The target is a response regulator receiver domain-containing protein from Bauldia litoralis.

Target sequence: MKRTAGGPLSGLSVLIVEDEFLIAVEAQRIIEEAGAASAWPVNSVDAARKHLANQSVDVVILDMRLGDGDSGGLMAELLACGTPFVIASGLAMTHSHAAVVVMKPYRDIDLVDAILATMASSRNS

Starting minibinder sequence: GPRERLVALIRRTFTDPDVARRGLEAALGPEGVFGFQNALNEESREAARALRDFYREVPDADRLLKEVAREELARQ

Structure prediction before any mutation:
Amino acid sequence: MKRTAGGPLSGLSVLIVEDEFLIAVEAQRIIEEAGAASAWPVNSVDAARKHLANQSVDVVILDMRLGDGDSGGLMAELLACGTPFVIASGLAMTHSHAAVVVMKPYRDIDLVDAILATMASSRNS
Amino acid sequence: GPRERLVALIRRTFTDPDVARRGLEAALGPEGVFGFQNALNEESREAARALRDFYREVPDADRLLKEVAREELARQ
């Protein structure tokens, strides 16, 4: 079935937590082109926490290898609040079965599909 | 050159000096280029894309951004 009004991420607010600028703005482009209401890149756990305290977010894209960040702590906070998230990871990382993961570098459809998957899993949990 | 390109981007994007100051201060703060890009993007999506291209094309883009931001703030 074709959605003609907005795209697969229509209406979603997405927070992108990624400290590599070009990766973050490419994710932003992908998410915006998929119809999201907003896609906001931040470069640290502290910046992510500030955004979450002030804005509604439907899903978080979380890079587990933030230079000086506490990605694990943020992930625990997202789990506790029931906020869906996708882990973005490089090729060398092994990941838990409980989390939706997208491997970097990802294709547009891989990121969009991961967001949709985590949104669906959070609904069924 | 790359420095003049960045100065031109700043000056054509931010016409209000107070908005320019906040964007330049963000570039020097903990958010760095992320804060600066967000400030540009709120004014002009094209400007935010130009910054992305600058970072892709210029090897020392981050150092240059910080140097230019300091210089532009000092001119006020």

All structures and effects on binding described here are computed predictions, not measurements.

## Variant 1: F34M

F34, in the binder's third helix, rests against target residues E18 to F21, A24 and P41 to N43. Would you expect F34M to help the binder engage the target?

Result: No, predicted engagement is about the same, and the starting design remains the reference. Methionine loses target E18 to E20 but keeps the other contacts, suggesting that a flexible hydrophobic side chain can stand in for the ring.

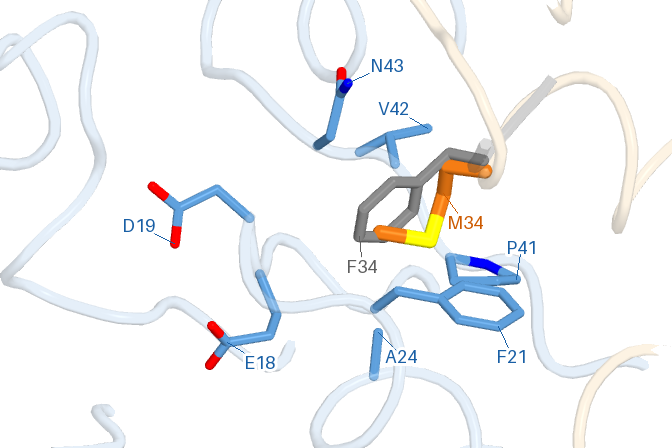
F34M near target F21, A24 and P41 to N43, with the old side chain gray, the new one orange and target residues blue. Each close-up shows one of several predicted models, with close polar atoms joined by dashes; the discussion ignores those that don't recur across predictions.

## Variant 2: E31L + N38H

Binder loop residue E31 hydrogen-bonds through its backbone to target N43, while N38 in helix 3 touches target W40. Does the E31L + N38H variant hold on as well as before?

Result: Yes, it is predicted to hold even better, and both changes enter the reference. L31 keeps the backbone bond. H38 touches target W40 and P41 and hydrogen-bonds to the P41 backbone, while binder F34 loses target E18. The added bond may help, but this pair alone cannot apportion the credit.

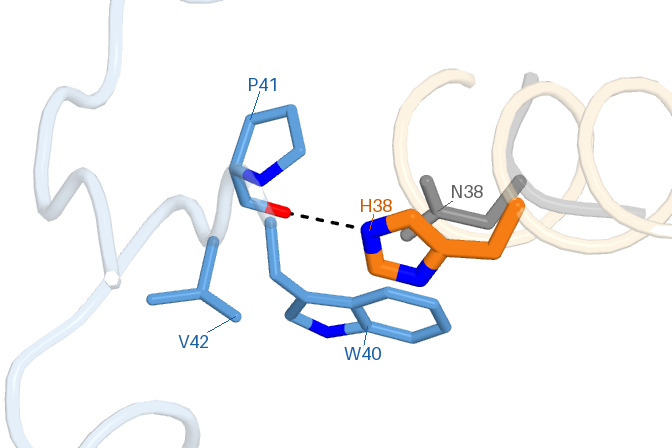
N38H beside target W40, P41 and V42.

## Variant 3: E42R + Y55F

Binder E42 in helix 3 has no lasting target contact, while Y55 in helix 4 lies against target F21 and L22. Is E42R + Y55F positive, negative or null for affinity?

Result: Strongly negative in the prediction, so neither change is kept. No reliable bound arrangement emerges, and either the charge reversal or the missing hydroxyl could be responsible.

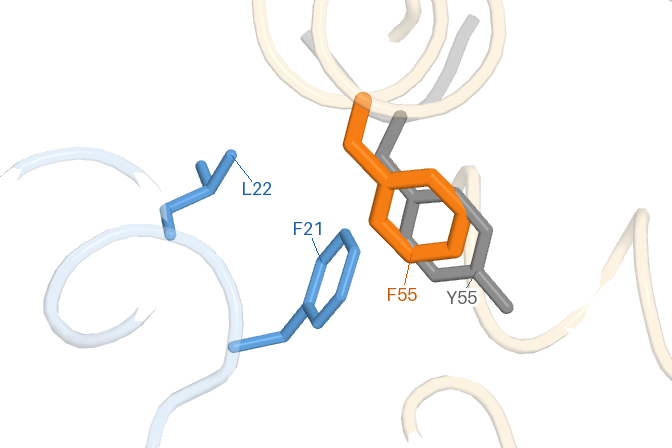
Y55F beside target F21 and L22.

## Variant 4: L31V

The backbone of binder L31 bonds to target N43. Does L31V lose or gain affinity relative to the reference?

Result: It loses predicted affinity, and leucine stays. V31 keeps its own bond, but neighbouring binder P30 loses its backbone bond to target N43. Valine branches close to the main chain, which may alter the loop's shape.

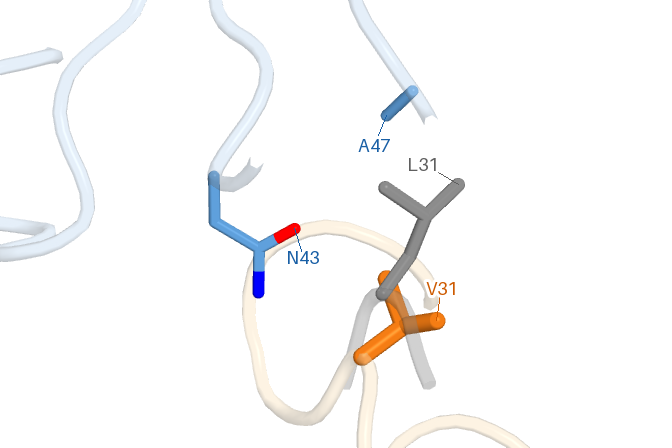
L31V with target N43 and A47.

## Variant 5: Q37Y

Q37, in binder helix 3, touches target F21 and V25 and hydrogen-bonds to Q28. With Q37Y, would the binder hold on more firmly?

Result: Yes, a firmer hold is predicted, and Y37 joins the reference. Tyrosine preserves those interactions and also packs against target Q28. Its ring probably covers this partly hydrophobic helix face more fully while its hydroxyl serves as a polar partner.

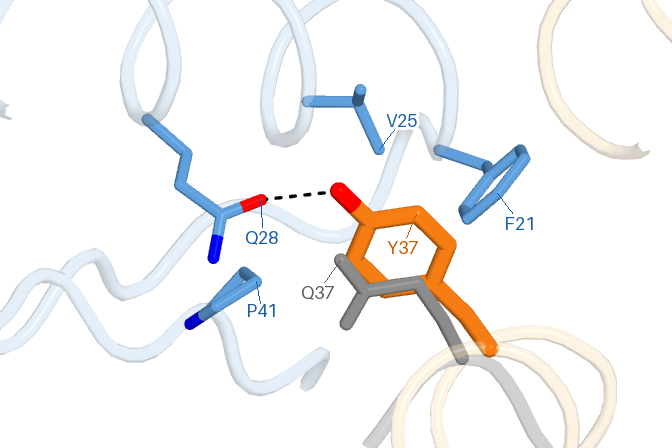
Q37Y among target F21, V25, Q28 and P41.

## Variant 6: Y37F + Y55F

Binder Y37 contacts target F21, V25 and Q28, hydrogen-bonding to the last, and binder Y55 meets target F21 and L22. How would you characterise the effect of Y37F + Y55F, which removes both hydroxyls?

Result: Very unfavourable. Modelled binding suffers greatly, and both tyrosines stay. F37 gains contact with target P41 but loses the Q28 bond, and F55 loses target L22. Either loss could matter, since neither change is tested alone.

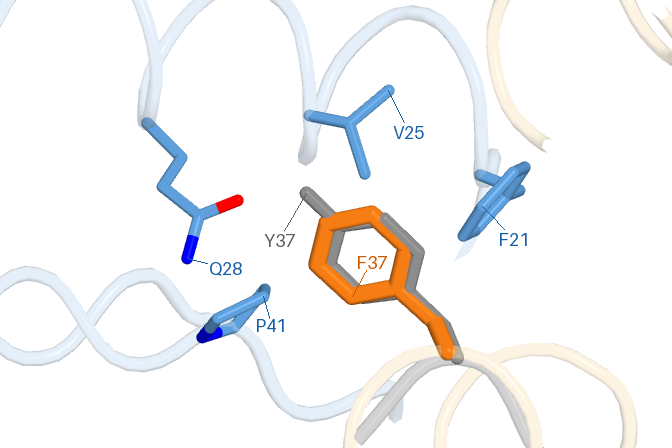
Y37F among target F21, V25, Q28 and P41.

## Variant 7: F34W

In the reference, binder F34 nestles among target D19, F21, A24 and P41 to N43. Would you expect F34W to help engagement?

Result: No, it is predicted to hinder engagement severely, and F34 stays. W34 hydrogen-bonds to the backbone of target D19, binder R49 pairs with target E32, and binder R52 reaches target Q28 and R29. However, binder P30 and L31 lose their bonds to target N43, and binder Y37 leaves target V25. The larger ring seems to shift the binder at a cost the new contacts cannot repay.

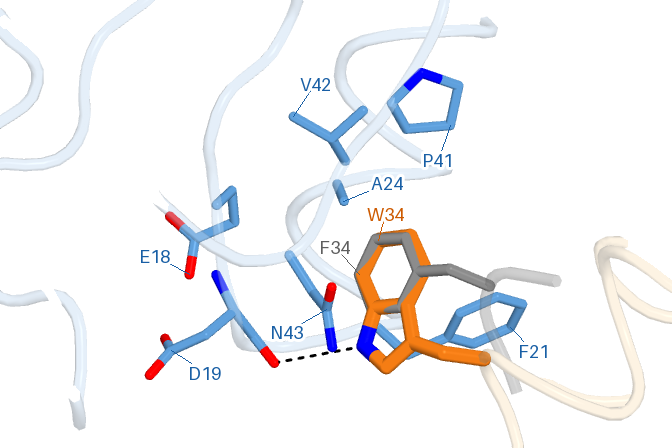
F34W with target D19, F21, A24 and P41 to N43.

## Variant 8: L31E + V33I

Binder L31 makes a backbone bond to target N43, and V33 in helix 3 touches target F21. Does the L31E + V33I variant hold on as well as the reference?

Result: No, it is predicted to hold less well and is dropped. Both positions keep their contacts, but L51 in binder helix 4 loses target F21. Isoleucine may crowd that area, though the return of glutamate could also contribute.

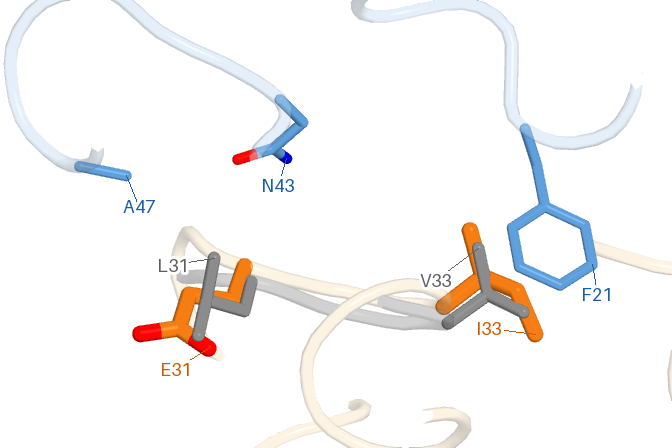
L31E + V33I with target F21, N43 and A47.

## Variant 9: V33F

Binder V33 is among the side chains surrounding target F21. Would you rate V33F as positive, negative or null for affinity?

Result: Negative, by prediction, so valine stays. F33 still touches target F21, but binder L51 no longer does, and binder P30 loses its bond to target N43. The extra bulk probably pushes neighbouring contacts apart.

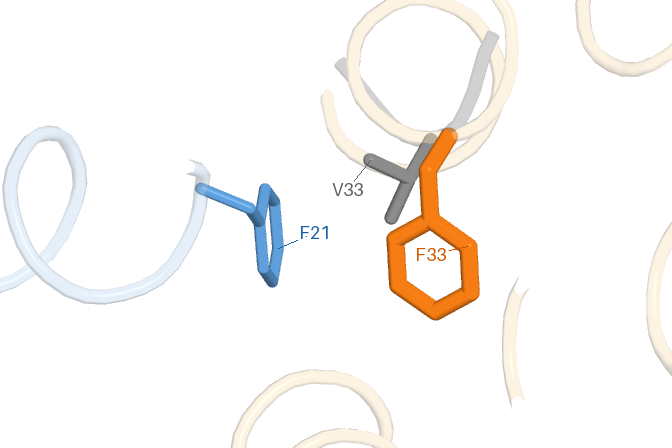
V33F next to target F21.

## Variant 10: F34Q

The ring of binder F34 lies between target F21 and A24 and the stretch from P41 to N43. Does F34Q gain or lose affinity?

Result: It loses a great deal of predicted affinity and is discarded. The binder cannot be placed with confidence. Since similarly sized methionine is tolerated, glutamine's polar amide is the likely problem in this largely hydrophobic site.

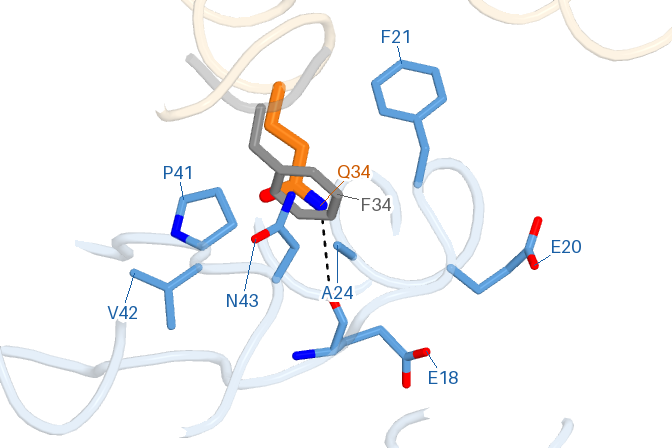
F34Q with target F21, A24 and P41 to N43.

## Variant 11: V33W

Binder V33 offers target F21 a small, branched side chain. With V33W, would the hold be firmer?

Result: No, the computed hold is far weaker, and the reference stands. There is no trustworthy bound structure to inspect, but the result fits the idea that position 33 has little spare room.

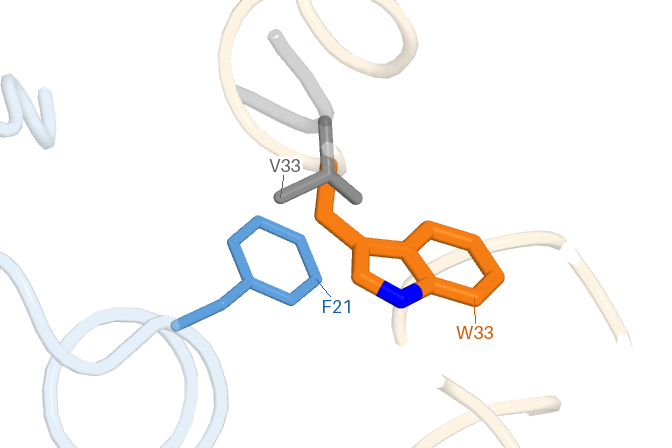
V33W next to target F21.

## Variant 12: R45Y

R45, in binder helix 4, forms a salt bridge with target E32. What effect does R45Y have on binding?

Result: Unfavourable. Predicted binding suffers, and arginine stays. Y45 makes no consistent target contact, so the charge pairing appears to be lost with nothing to replace it.

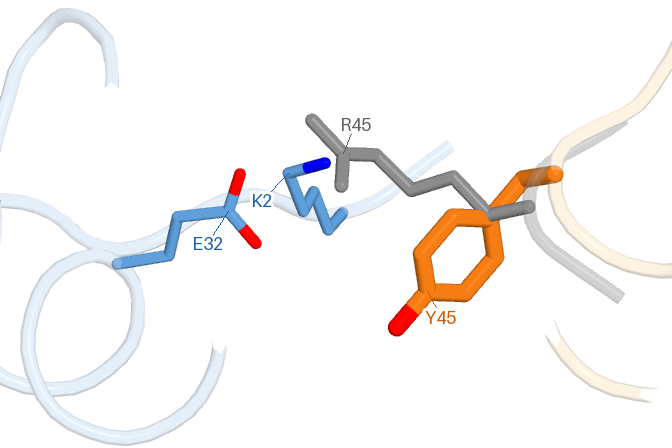
R45Y with target K2 and E32.

## Variant 13: N41R

N41, in binder helix 3, only grazes target Q28. Would you expect N41R to help the binder engage?

Result: Yes, it is predicted to help, and R41 enters the reference. It forms a salt bridge with target E32. Arginine's length and positive charge probably let it use an acidic partner beyond asparagine's reach.

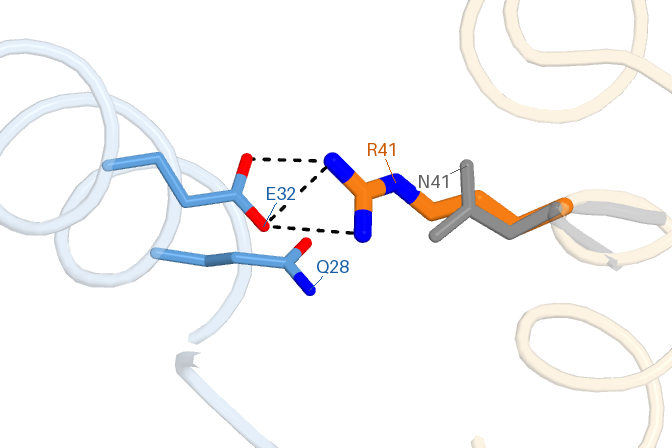
N41R with target Q28 and E32.

## Variant 14: Y55R

Binder Y55 leans on target F21 and L22. Does the Y55R variant still hold on as well?

Result: No, its modelled hold is much poorer, and tyrosine stays. R55 touches the same residues, so the contacts alone do not explain the drop. A charged group may be a poor substitute for an aromatic ring on this hydrophobic patch.

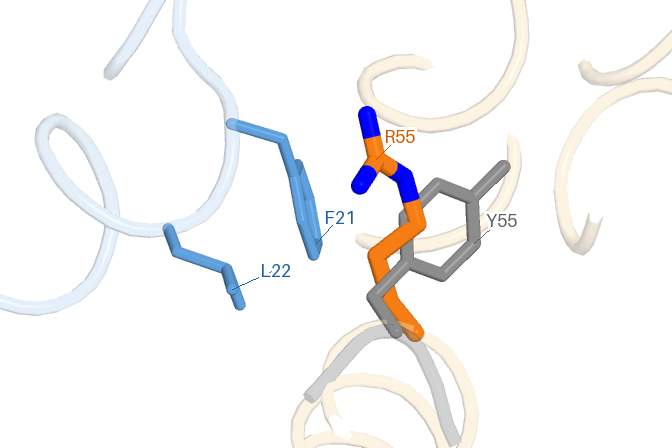
Y55R beside target F21 and L22.

## Variant 15: F34R

Binder F34 touches the target's acidic D19 as well as F21, A24 and P41 to N43. Is F34R positive, negative or null for affinity?

Result: Strongly negative as computed, leaving the reference unchanged. No dependable complex is predicted. Burying a charge among nonpolar side chains probably costs more than the nearby acidic residues can offset.

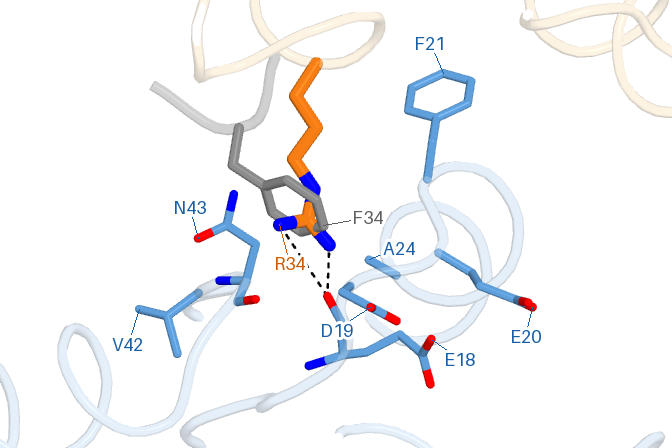
F34R with target E18 to F21, A24, V42 and N43.

## Variant 16: R56M

R56, in binder helix 4, rests against target L22. Does R56M lose or gain affinity?

Result: Neither. Predicted affinity is about the same, and the reference keeps R56. Methionine also touches target L22, suggesting that the nonpolar part of either side chain is enough.

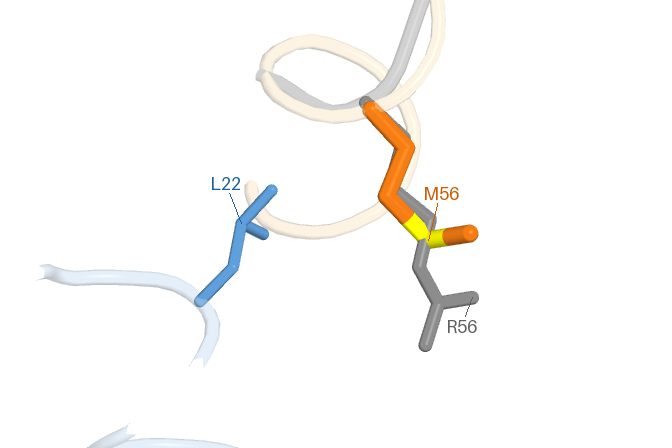
R56M beside target L22.

## Variant 17: H38N

Binder H38 contacts target W40 and P41 and hydrogen-bonds to the P41 backbone. Would H38N, restoring the starting residue, give a firmer hold?

Result: No, the predicted hold is less firm, and histidine stays. N38 touches only target W40, while binder R41 picks up contact with target Q28. This change isolates position 38 and supports a contribution from histidine itself, probably through its packing and bond with target P41.

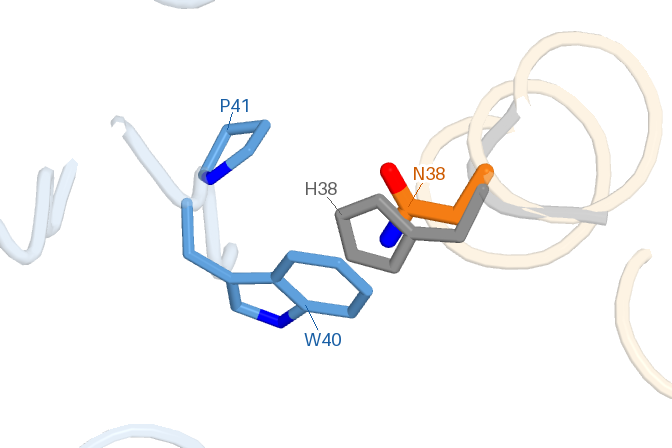
H38N beside target W40 and P41.

## The final design

The best design is variant 13, which carries E31L + Q37Y + N38H + N41R. It is predicted to bind far better than the start, and its interface is modelled with confidence.

Final sequence: GPRERLVALIRRTFTDPDVARRGLEAALGPLGVFGFYHALREESREAARALRDFYREVPDADRLLKEVAREELARQ

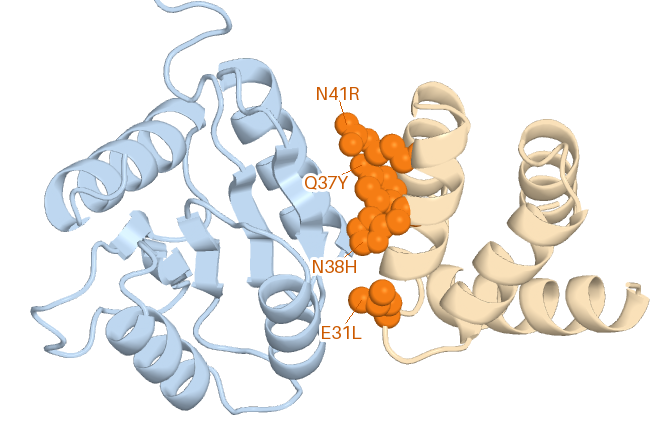
The final complex, with the target pale blue, the binder pale orange and side chains that differ from the start as orange spheres.

## What does this target want from a binder?

The predictions favour close hydrophobic packing around target F21, supplied by binder V33, F34, Y37, L51 and Y55. Position 34 suits phenylalanine or methionine, position 33 does best with the small valine, and position 55 with tyrosine. Nearby, binder R52 meets target V25, and either arginine or methionine at 56 covers target L22.

Around this core, they favour tyrosine at binder position 37 to bond with target Q28, histidine at 38 for target W40 and P41, and arginines at 41 and 45 for target E32. The binder's loop at 30 and 31 should keep its backbone bonds to target N43, with leucine preferred to valine at 31.

They argue against bulky rings at binder position 33, against tryptophan, glutamine or arginine at 34, and against arginine at 55. Giving up the salt bridge at 45, or removing the hydroxyls at 37 and 55 together, is also expected to weaken binding.